The target was a cysteine peptidase family C39 domain-containing protein from Prevotellaceae.

Target sequence: MKQIFQHDSMECGAACLAMICSHFNKPMPLKEIVKACNATREGVSMLGLKQVATEIGFEVIIAQGKIEDLDNEDLPCILYWNQNHFVVLYKIDVKKQQYYLADPAKGKCKYGKEYIQEHWINIDDKGYQSHIHCLVATVQLPAMH

Starting minibinder sequence: MEPFKFYREILEELEKLDDPEKRKYIKKALEEVVERAMDLGYDPEDQLRYYLRKLKRKGVEVVYKMLKSQLQ

Folding the sequences together gives this model.
């Protein structure tokens, strides 16, 4: 996956979408994605990313799961990271249990299962933990909808 | 659960396993998954699409194990 860096911490989700656009051979400037995200009521949230990705023409599913449920057929996906960040998971080496991330802040990283479980985390107002990811896939559409 | 668009397709996939207890468990577990999604502000239909996708690609037995592990 081609690495795209955020210009600041507010652009991490948009940078994830930009990398996904490039992955599907439909590159879109980071600026245009940031502009679209800022125009939504949801902002730079997972819901805002879903709205923007859907407008671009992707099929998007926001789902809860466990790391064991992730497989290469669901990739690329966006992981909600450390309560405040987004990263792209683009490859899993199942035999070695290694997870390949493209992080808008740090660049490409490779981590073991335990590291992903520690950082792929959402904690709600009541203290309940969940693991939120966003599957993004190309929709085969006519030239016009 | 019946108003949700993807639930009917899920029921069809569940019939592929001849195990009424696992089918019953999955139906109950999906009610909980949908409730959790709504509590978090996410679309319950996305959860059903996610599990329908898994049912079609991995089968009922795999989804049973996924939900059992996730919900304890």
């Amino acid at each position: 996956m081609k690495q795209i860096f955020q210009h600041d911490s507010m652009e991490c989700g948009a940078a994830c979408l930009a990398m996904i656009c490039s992955h599907f051979n439909k590159p879109m400037p980071l600026k245009e994605i940031v502009k679209a995200c800022n125009a939504t009521r949801e902002g730079v949230s997972m819901l805002g990313l879903k709205q923007v990705a859907t407008e671009i023409g992707f099929e998007v599913i926001i789902a809860q799961g466990k790391i064991e449920d992730l497989d290469n057929e669901d990739l690329p996906c966006i992981l909600y990271w450390n309560q405040n960040h987004f990263v792209v998971l683009y490859k899993i080496d199942v035999k070695k249990q290694q997870y390949y991330l493209a992080d808008p802040a740090k660049g490409k990283c490779k981590y073991g299962k335990e590291y992903i479980q520690e950082h792929w985390i959402n904690i709600d107002d009541k203290g309940y933990q969940s693991h939120i990811h966003c599957l993004v896939a190309t929709v085969q559409l006519p030239a016009m909808h | 659960m019946e108003p949700f668009k993807f639930y009917r397709e899920i029921l069809e996939e569940l019939e592929k396993l001849d195990d009424p207890e696992k089918r019953k468990y999955i139906k109950k577990a999906l009610e909980e998954v949908v409730e959790r999604a709504m509590d978090l502000g996410y679309d319950p239909e996305d959860q059903l699409r996610y599990y329908l996708r898994k049912l079609k690609r991995k089968g009922v037995e795999v989804v049973y194990k996924m939900l059992k592990s996730q919900l304890q």

Every structure was computed, and every verdict on binding was a prediction drawn from a modeled interface, not a measurement.

The first mutant, K54E, came out behind the starting design in the prediction. Lys54, on the binder's third helix, had formed salt bridges with the target's Asp71 and Asp74 and a hydrogen bond to the backbone of Asp69. Glutamate lost these and put a negative charge near Asp74, while the binder's Arg57 and Lys58 gave up some of their hold on the target's Glu73. Repulsion from this acidic patch was the likely cause, and the starting design remained the baseline.

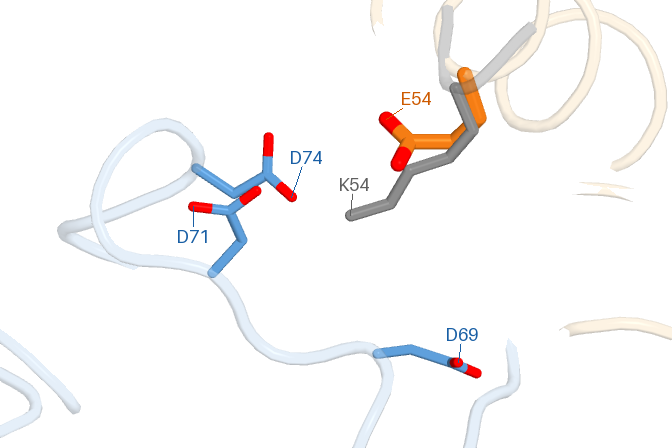
K54E near the target's Asp69, Asp71 and Asp74, with the old side chain in gray, the new one in orange and target residues in blue. Each close-up shows one of several predicted models, with close polar atoms joined by dashes; some don't hold up in repeat predictions, and the text doesn't count them.

Y50E with K58R, both in the third helix, also fell behind in the prediction. The binder's Tyr50 had rested against the target's Ala63 and Leu135; glutamate kept only Ala63 and brought its charge close to Asp74. Arginine at 58 preserved the salt bridge to the target's Asp71 but not the one to Glu73. Trading an aromatic ring for an acid beside another acid seemed the more costly change, although neither substitution was tested alone.

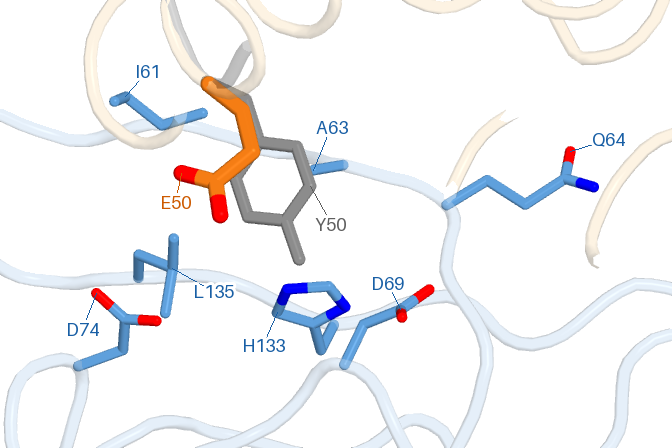
Y50E among the target's Ile61, Ala63, Asp74, Leu135 and nearby residues.

The mutant combining D46L and R57Y came out far behind in the prediction. In the baseline, the binder's Asp46 paired with the target's Lys50, lay against Ile61 and hydrogen-bonded to the backbone of Ile62. Arg57, farther along the same helix, bridged to the target's Asp71, Glu73 and Asp74. With both charges removed, the model could not place the binder reliably, so there were no new contacts to interpret and the loss could not be divided between the sites.

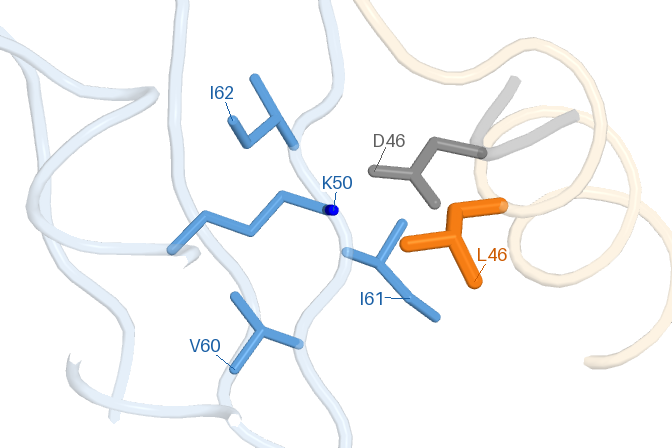
D46L beside the target's Lys50, Val60, Ile61 and Ile62.

Y42V together with Q47H trailed the baseline by a wide margin in the prediction. Tyr42, in the loop before the binder's third helix, had covered the target's Leu47, Ile62 and Ile132, whereas the smaller valine reached only Ile62. Histidine at 47 touched the target's Ala63 and Gln64 and kept glutamine's hydrogen bond to the Gln64 backbone, but lost the one to Ile62. New contacts from the binder's Leu40 and Gln70 did not compensate. Reduced hydrophobic cover, the altered hydrogen bonding or both could have been responsible.

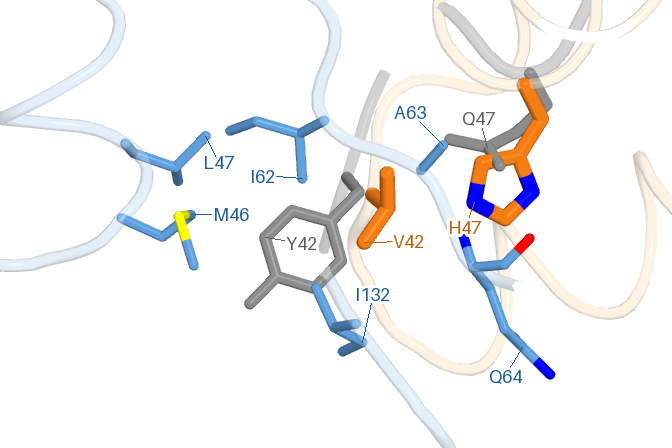
Q47H and Y42V with target residues including Leu47, Ile62, Ala63, Gln64 and Ile132.

K27I came out level with the baseline in the prediction and was not kept. Neither lysine nor isoleucine at this position in the binder's second helix made steady contact with the target, which probably explained why exchanging a charge for a hydrocarbon mattered so little.

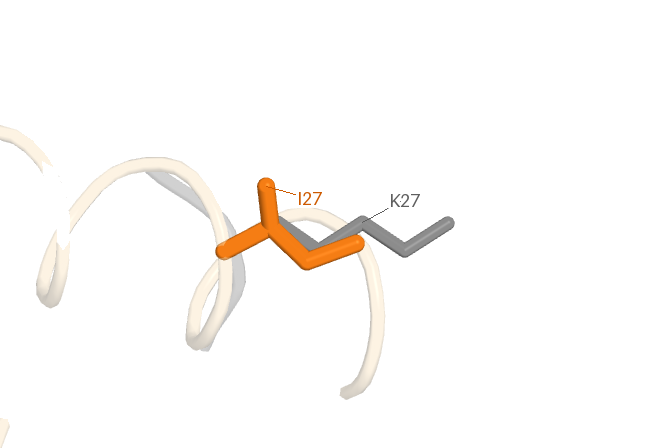
K27I, with no target residue close enough to be drawn.

With Y42F, the prediction was essentially unchanged, and the baseline stood. Phenylalanine met the same target residues as tyrosine, namely Leu47, Ile62 and Ile132, suggesting that the hydroxyl added little on this nonpolar surface. The binder's Lys58 lost its salt bridge to the target's Glu73 without evident cost.

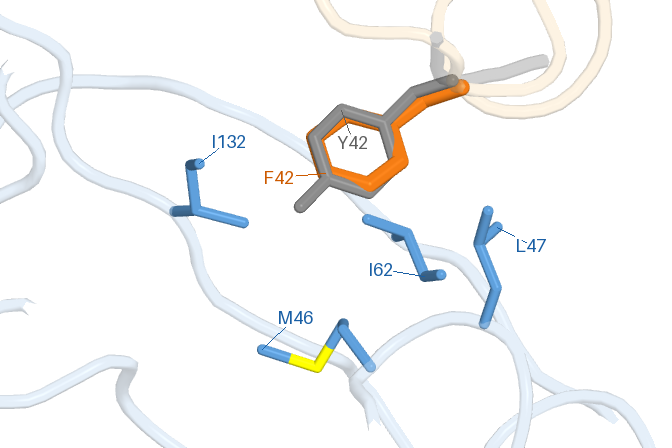
Y42F against the target's Met46, Leu47, Ile62 and Ile132.

The substitution K58E left the design behind in the prediction. The binder's lysine had bridged to the target's Asp71 and Glu73, and glutamate instead set a like charge next to Asp71. A new contact between the binder's Arg53 and the target's Leu135 did not make up the difference. As at position 54, the acidic patch appeared to favor a positive partner.

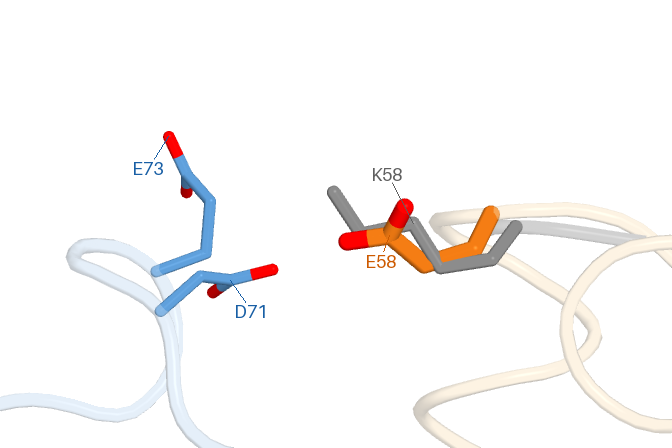
K58E facing the target's Asp71 and Glu73.

A mutant carrying D46P and Q70I finished far behind in the prediction. Gln70, in the binder's fourth helix, had only grazed the target around Gln64 to Asp69, while Asp46 had supplied the salt bridge to the target's Lys50 and the bond to the Ile62 backbone. Proline has no charge or polar side chain to do either job, and it can also distort a helix. No dependable bound arrangement emerged. Position 46 was the stronger suspect, though the pairing prevented a firm assignment.

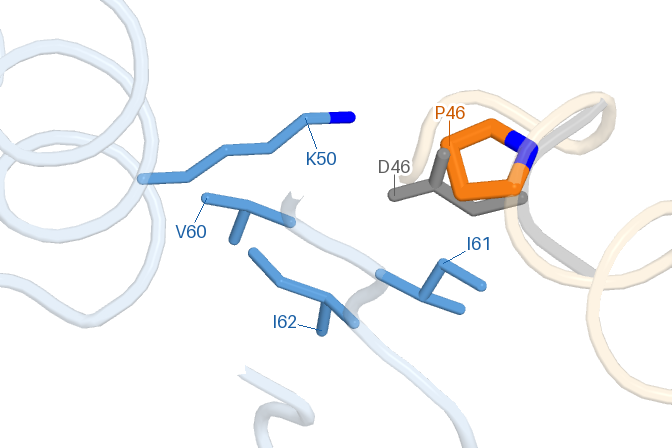
D46P, laid onto the earlier design's pose, near the target's Lys50, Val60, Ile61 and Ile62.

The prediction put R53Y with M66Q behind the baseline. Arg53, on the binder's third helix, had brushed the target's Glu73 and Leu135, and tyrosine found no steady partner. Glutamine at 66, on the fourth helix, lay against the target's Asp69 just as methionine had. The binder's Arg57 also stopped leaning on Glu73. These modest shifts did not clearly explain the result.

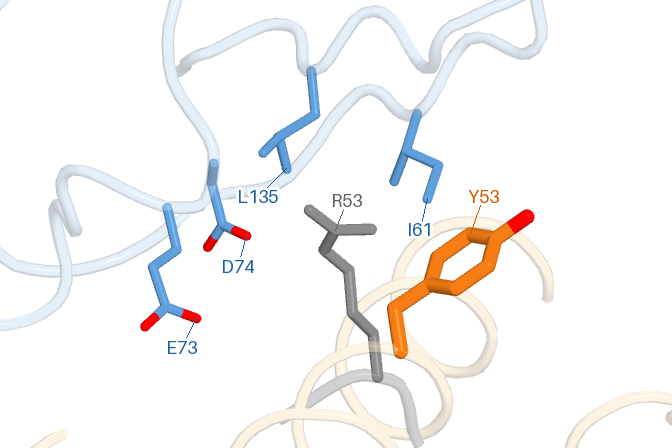
R53Y in the vicinity of the target's Ile61, Glu73, Asp74 and Leu135.

D46S, made alone, came out far behind in the prediction. Serine is polar, but it is shorter than aspartate and cannot form a salt bridge with the target's Lys50, and once more the binder had no trustworthy placement. This mutant showed that replacing Asp46 could by itself unsettle the modeled complex. The residue probably served as an anchor, joining charge pairing with a hydrogen bond to the target's Ile62 backbone.

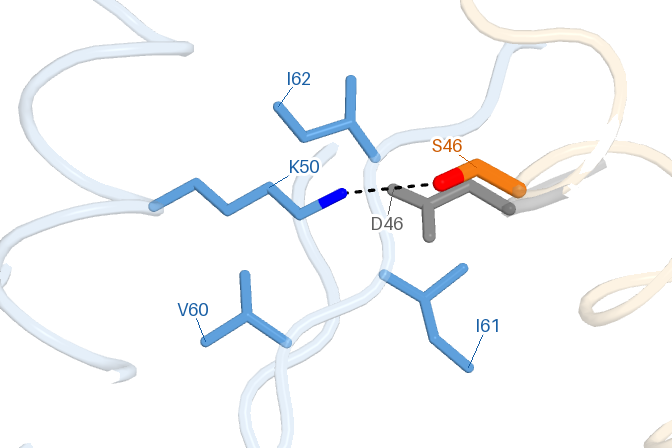
D46S next to the target's Lys50, Val60, Ile61 and Ile62.

Y50W came out ahead in the prediction. Where tyrosine had contacted the target's Ala63 and Leu135, tryptophan kept Ala63, left Leu135 and extended to Gly65 and Asp69. The binder's Gln47 also settled against the target's Ala63 and Gln64. The broader ring probably filled this part of the surface more completely, enough to outweigh the loss of the salt bridges from the binder's Arg57 to Glu73 and Asp74. This mutant became the baseline.

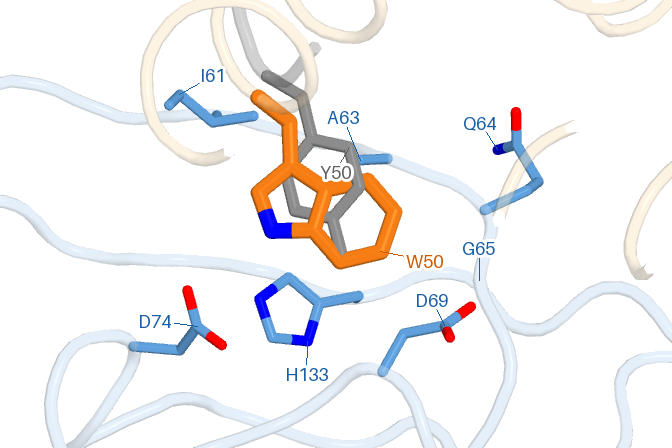
Y50W amid the target's Ala63, Gly65, Asp69, His133 and their neighbors.

Against the new baseline, K58T came out behind in the prediction. Lysine had still been paired with the target's Asp71, which the short, neutral threonine scarcely reached. The binder's Arg57 regained its bridge to Asp74, but that was not enough. Since threonine introduced no repulsion, the result implied that the attraction supplied by Lys58 was useful in itself.

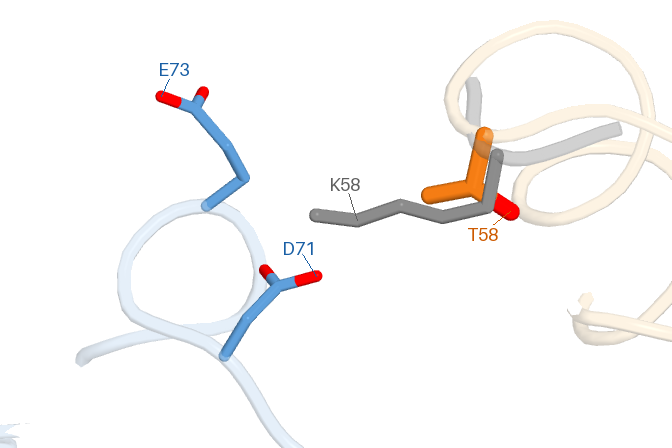
K58T near the target's Asp71 and Glu73.

A37P combined with K54F lagged behind in the prediction. Ala37, in the binder's second helix, had only a faint contact with the target's Gln64, and proline had no steady one. Phenylalanine at 54 merely skimmed the target's Asp69 and Asp74, giving up lysine's salt bridges and backbone hydrogen bond. The binder's Arg36, Leu40 and Tyr42 found new partners, but Tyr42 left the target's Leu47 and Ile62, and Arg49 eased away from Glu59. The lost charge and a helix disturbed by proline were both plausible causes.

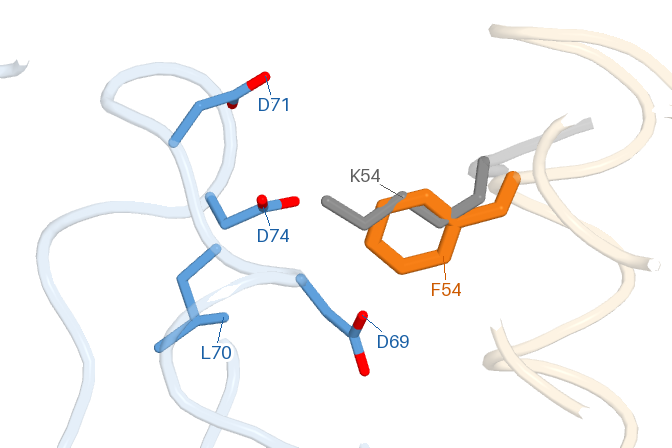
K54F beside the target's Asp69, Leu70, Asp71 and Asp74.

The R36H and D46G mutant was also behind in the prediction. Arg36, in the binder's second helix, had lain against the target's Tyr128, whereas histidine made only light contact with Gln64. Glycine at 46 lost aspartate's interactions and just skirted the target's Ile61, Ile62 and Ala63, and the binder's Tyr42 slipped off Leu47 and Ile62. Meanwhile the binder's Asp43 paired with the target's Lys50, and Arg57 with Glu73. Those bridges, or the presence of Trp50, might explain why the drop was milder than in earlier mutants lacking Asp46.

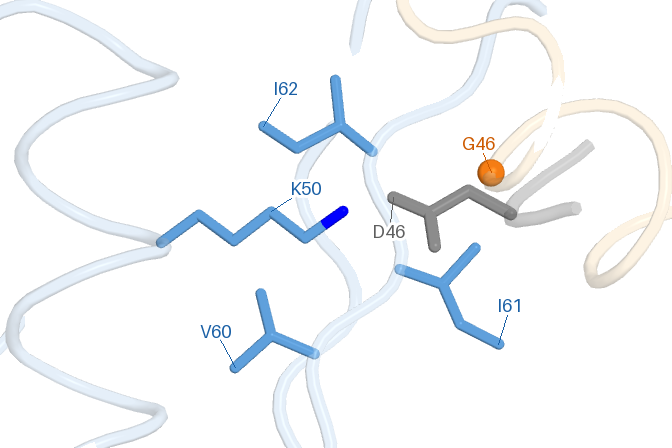
D46G alongside the target's Lys50, Val60, Ile61 and Ile62.

R53V ran about even with the baseline in the prediction and was not carried forward. Arginine had been only marginally in touch with the target's Ile61 and Glu73, and valine made no lasting contact. Elsewhere, the binder's Arg57 gained a bridge to the target's Asp74, while the binder's Ser69 lost a hydrogen bond to the target's Lys66. Unlike the lysines at 54 and 58, this positive charge seemed dispensable.

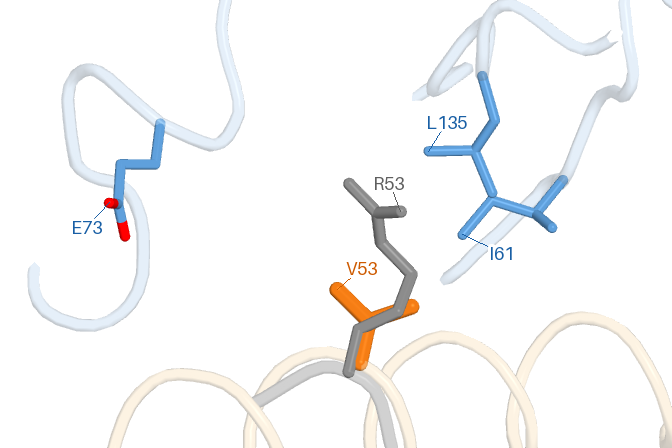
R53V with the target's Ile61, Glu73 and Leu135.

Y42I paired with R53I moved ahead in the prediction. In the binder's loop, isoleucine at 42 kept tyrosine's contact with the target's Ile62 and exchanged Leu47 for Ala63. Isoleucine at 53 nestled against Leu141 and Pro142 near the target's C terminus, a nonpolar contact that arginine, tyrosine and valine had not made. The binder's Leu40, Trp50 and Arg57 also gained contacts with the target's Ser130, His133 and Asp74, respectively, although Arg49 lay less closely against Glu59. A better hydrophobic fit was a reasonable explanation, but neither substitution could be credited separately. Both joined Y50W in the baseline.

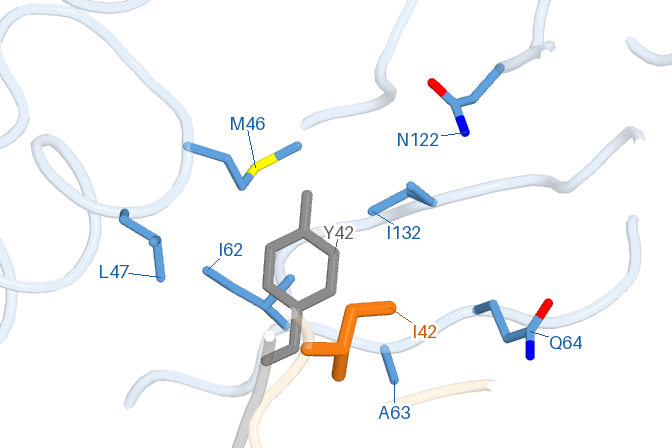
Y42I among the target's Leu47, Ile62, Ala63, Ile132 and surrounding residues.

L40Y with R49M came out behind that baseline in the prediction. Leu40, in the binder's second helix, had touched the target's Gln64 and Ser130, and tyrosine retained only Ser130. Arg49 had formed a salt bridge with the target's Glu59 while lying along Ile61 and Leu141; methionine kept just Ile61. The binder's Trp50 gained Ile61 but lost His133, and Ile53 lost Leu141. Arginine's combination of a charged tip and a long nonpolar stem probably suited this site, though the bulkier residue at 40 might also have contributed.

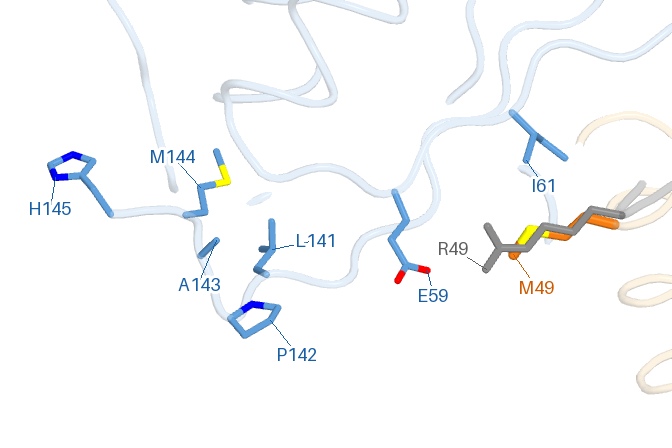
R49M near the target's Glu59, Ile61 and C-terminal stretch from Leu141 to His145.

The best design overall therefore carried Y42I, Y50W and R53I. It came out far ahead of the starting design in the prediction, with a confidently modeled interface.

Final sequence: MEPFKFYREILEELEKLDDPEKRKYIKKALEEVVERAMDLGIDPEDQLRWYLIKLKRKGVEVVYKMLKSQLQ

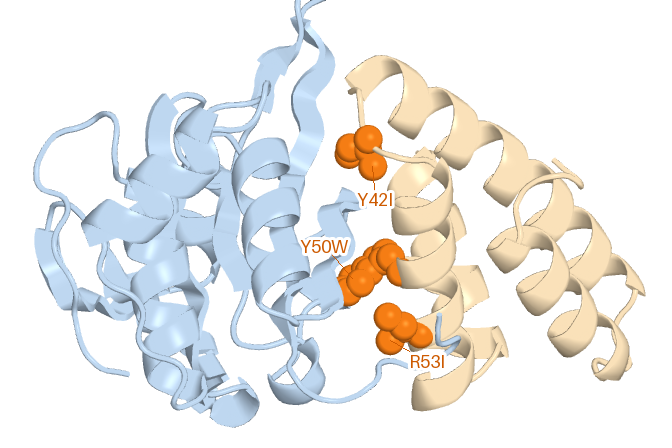
The whole final complex, with the target in pale blue, the binder in pale orange and the side chains that differ from the start as orange spheres.

Taken together, the predictions favored a binder whose third helix carried most of the interface, with charges matched to the target on either side of a hydrophobic center. They favored aspartate at binder position 46, facing the target's Lys50 and Ile62 backbone, and lysines at 54 and 58, facing the acidic patch around Asp71 and Asp74. The best design also retained Arg57 at that patch, Arg49 opposite the target's Glu59 and Gln47 bonded to the Gln64 backbone, although these were only ever changed alongside other residues.

In the center, the predictions preferred tryptophan at binder position 50, which in the final model spanned the target's Ala63, Asp69, Leu70, Asp74 and His133. Isoleucines at 42 and 53 were favored as a pair, the first over the target's Ile62 and Ala63 and the second against Leu141 and Pro142. The changes to avoid, by these predictions, were replacing Asp46, removing the positive charge at 54 or 58, and placing an acidic side chain opposite the target's acidic patch.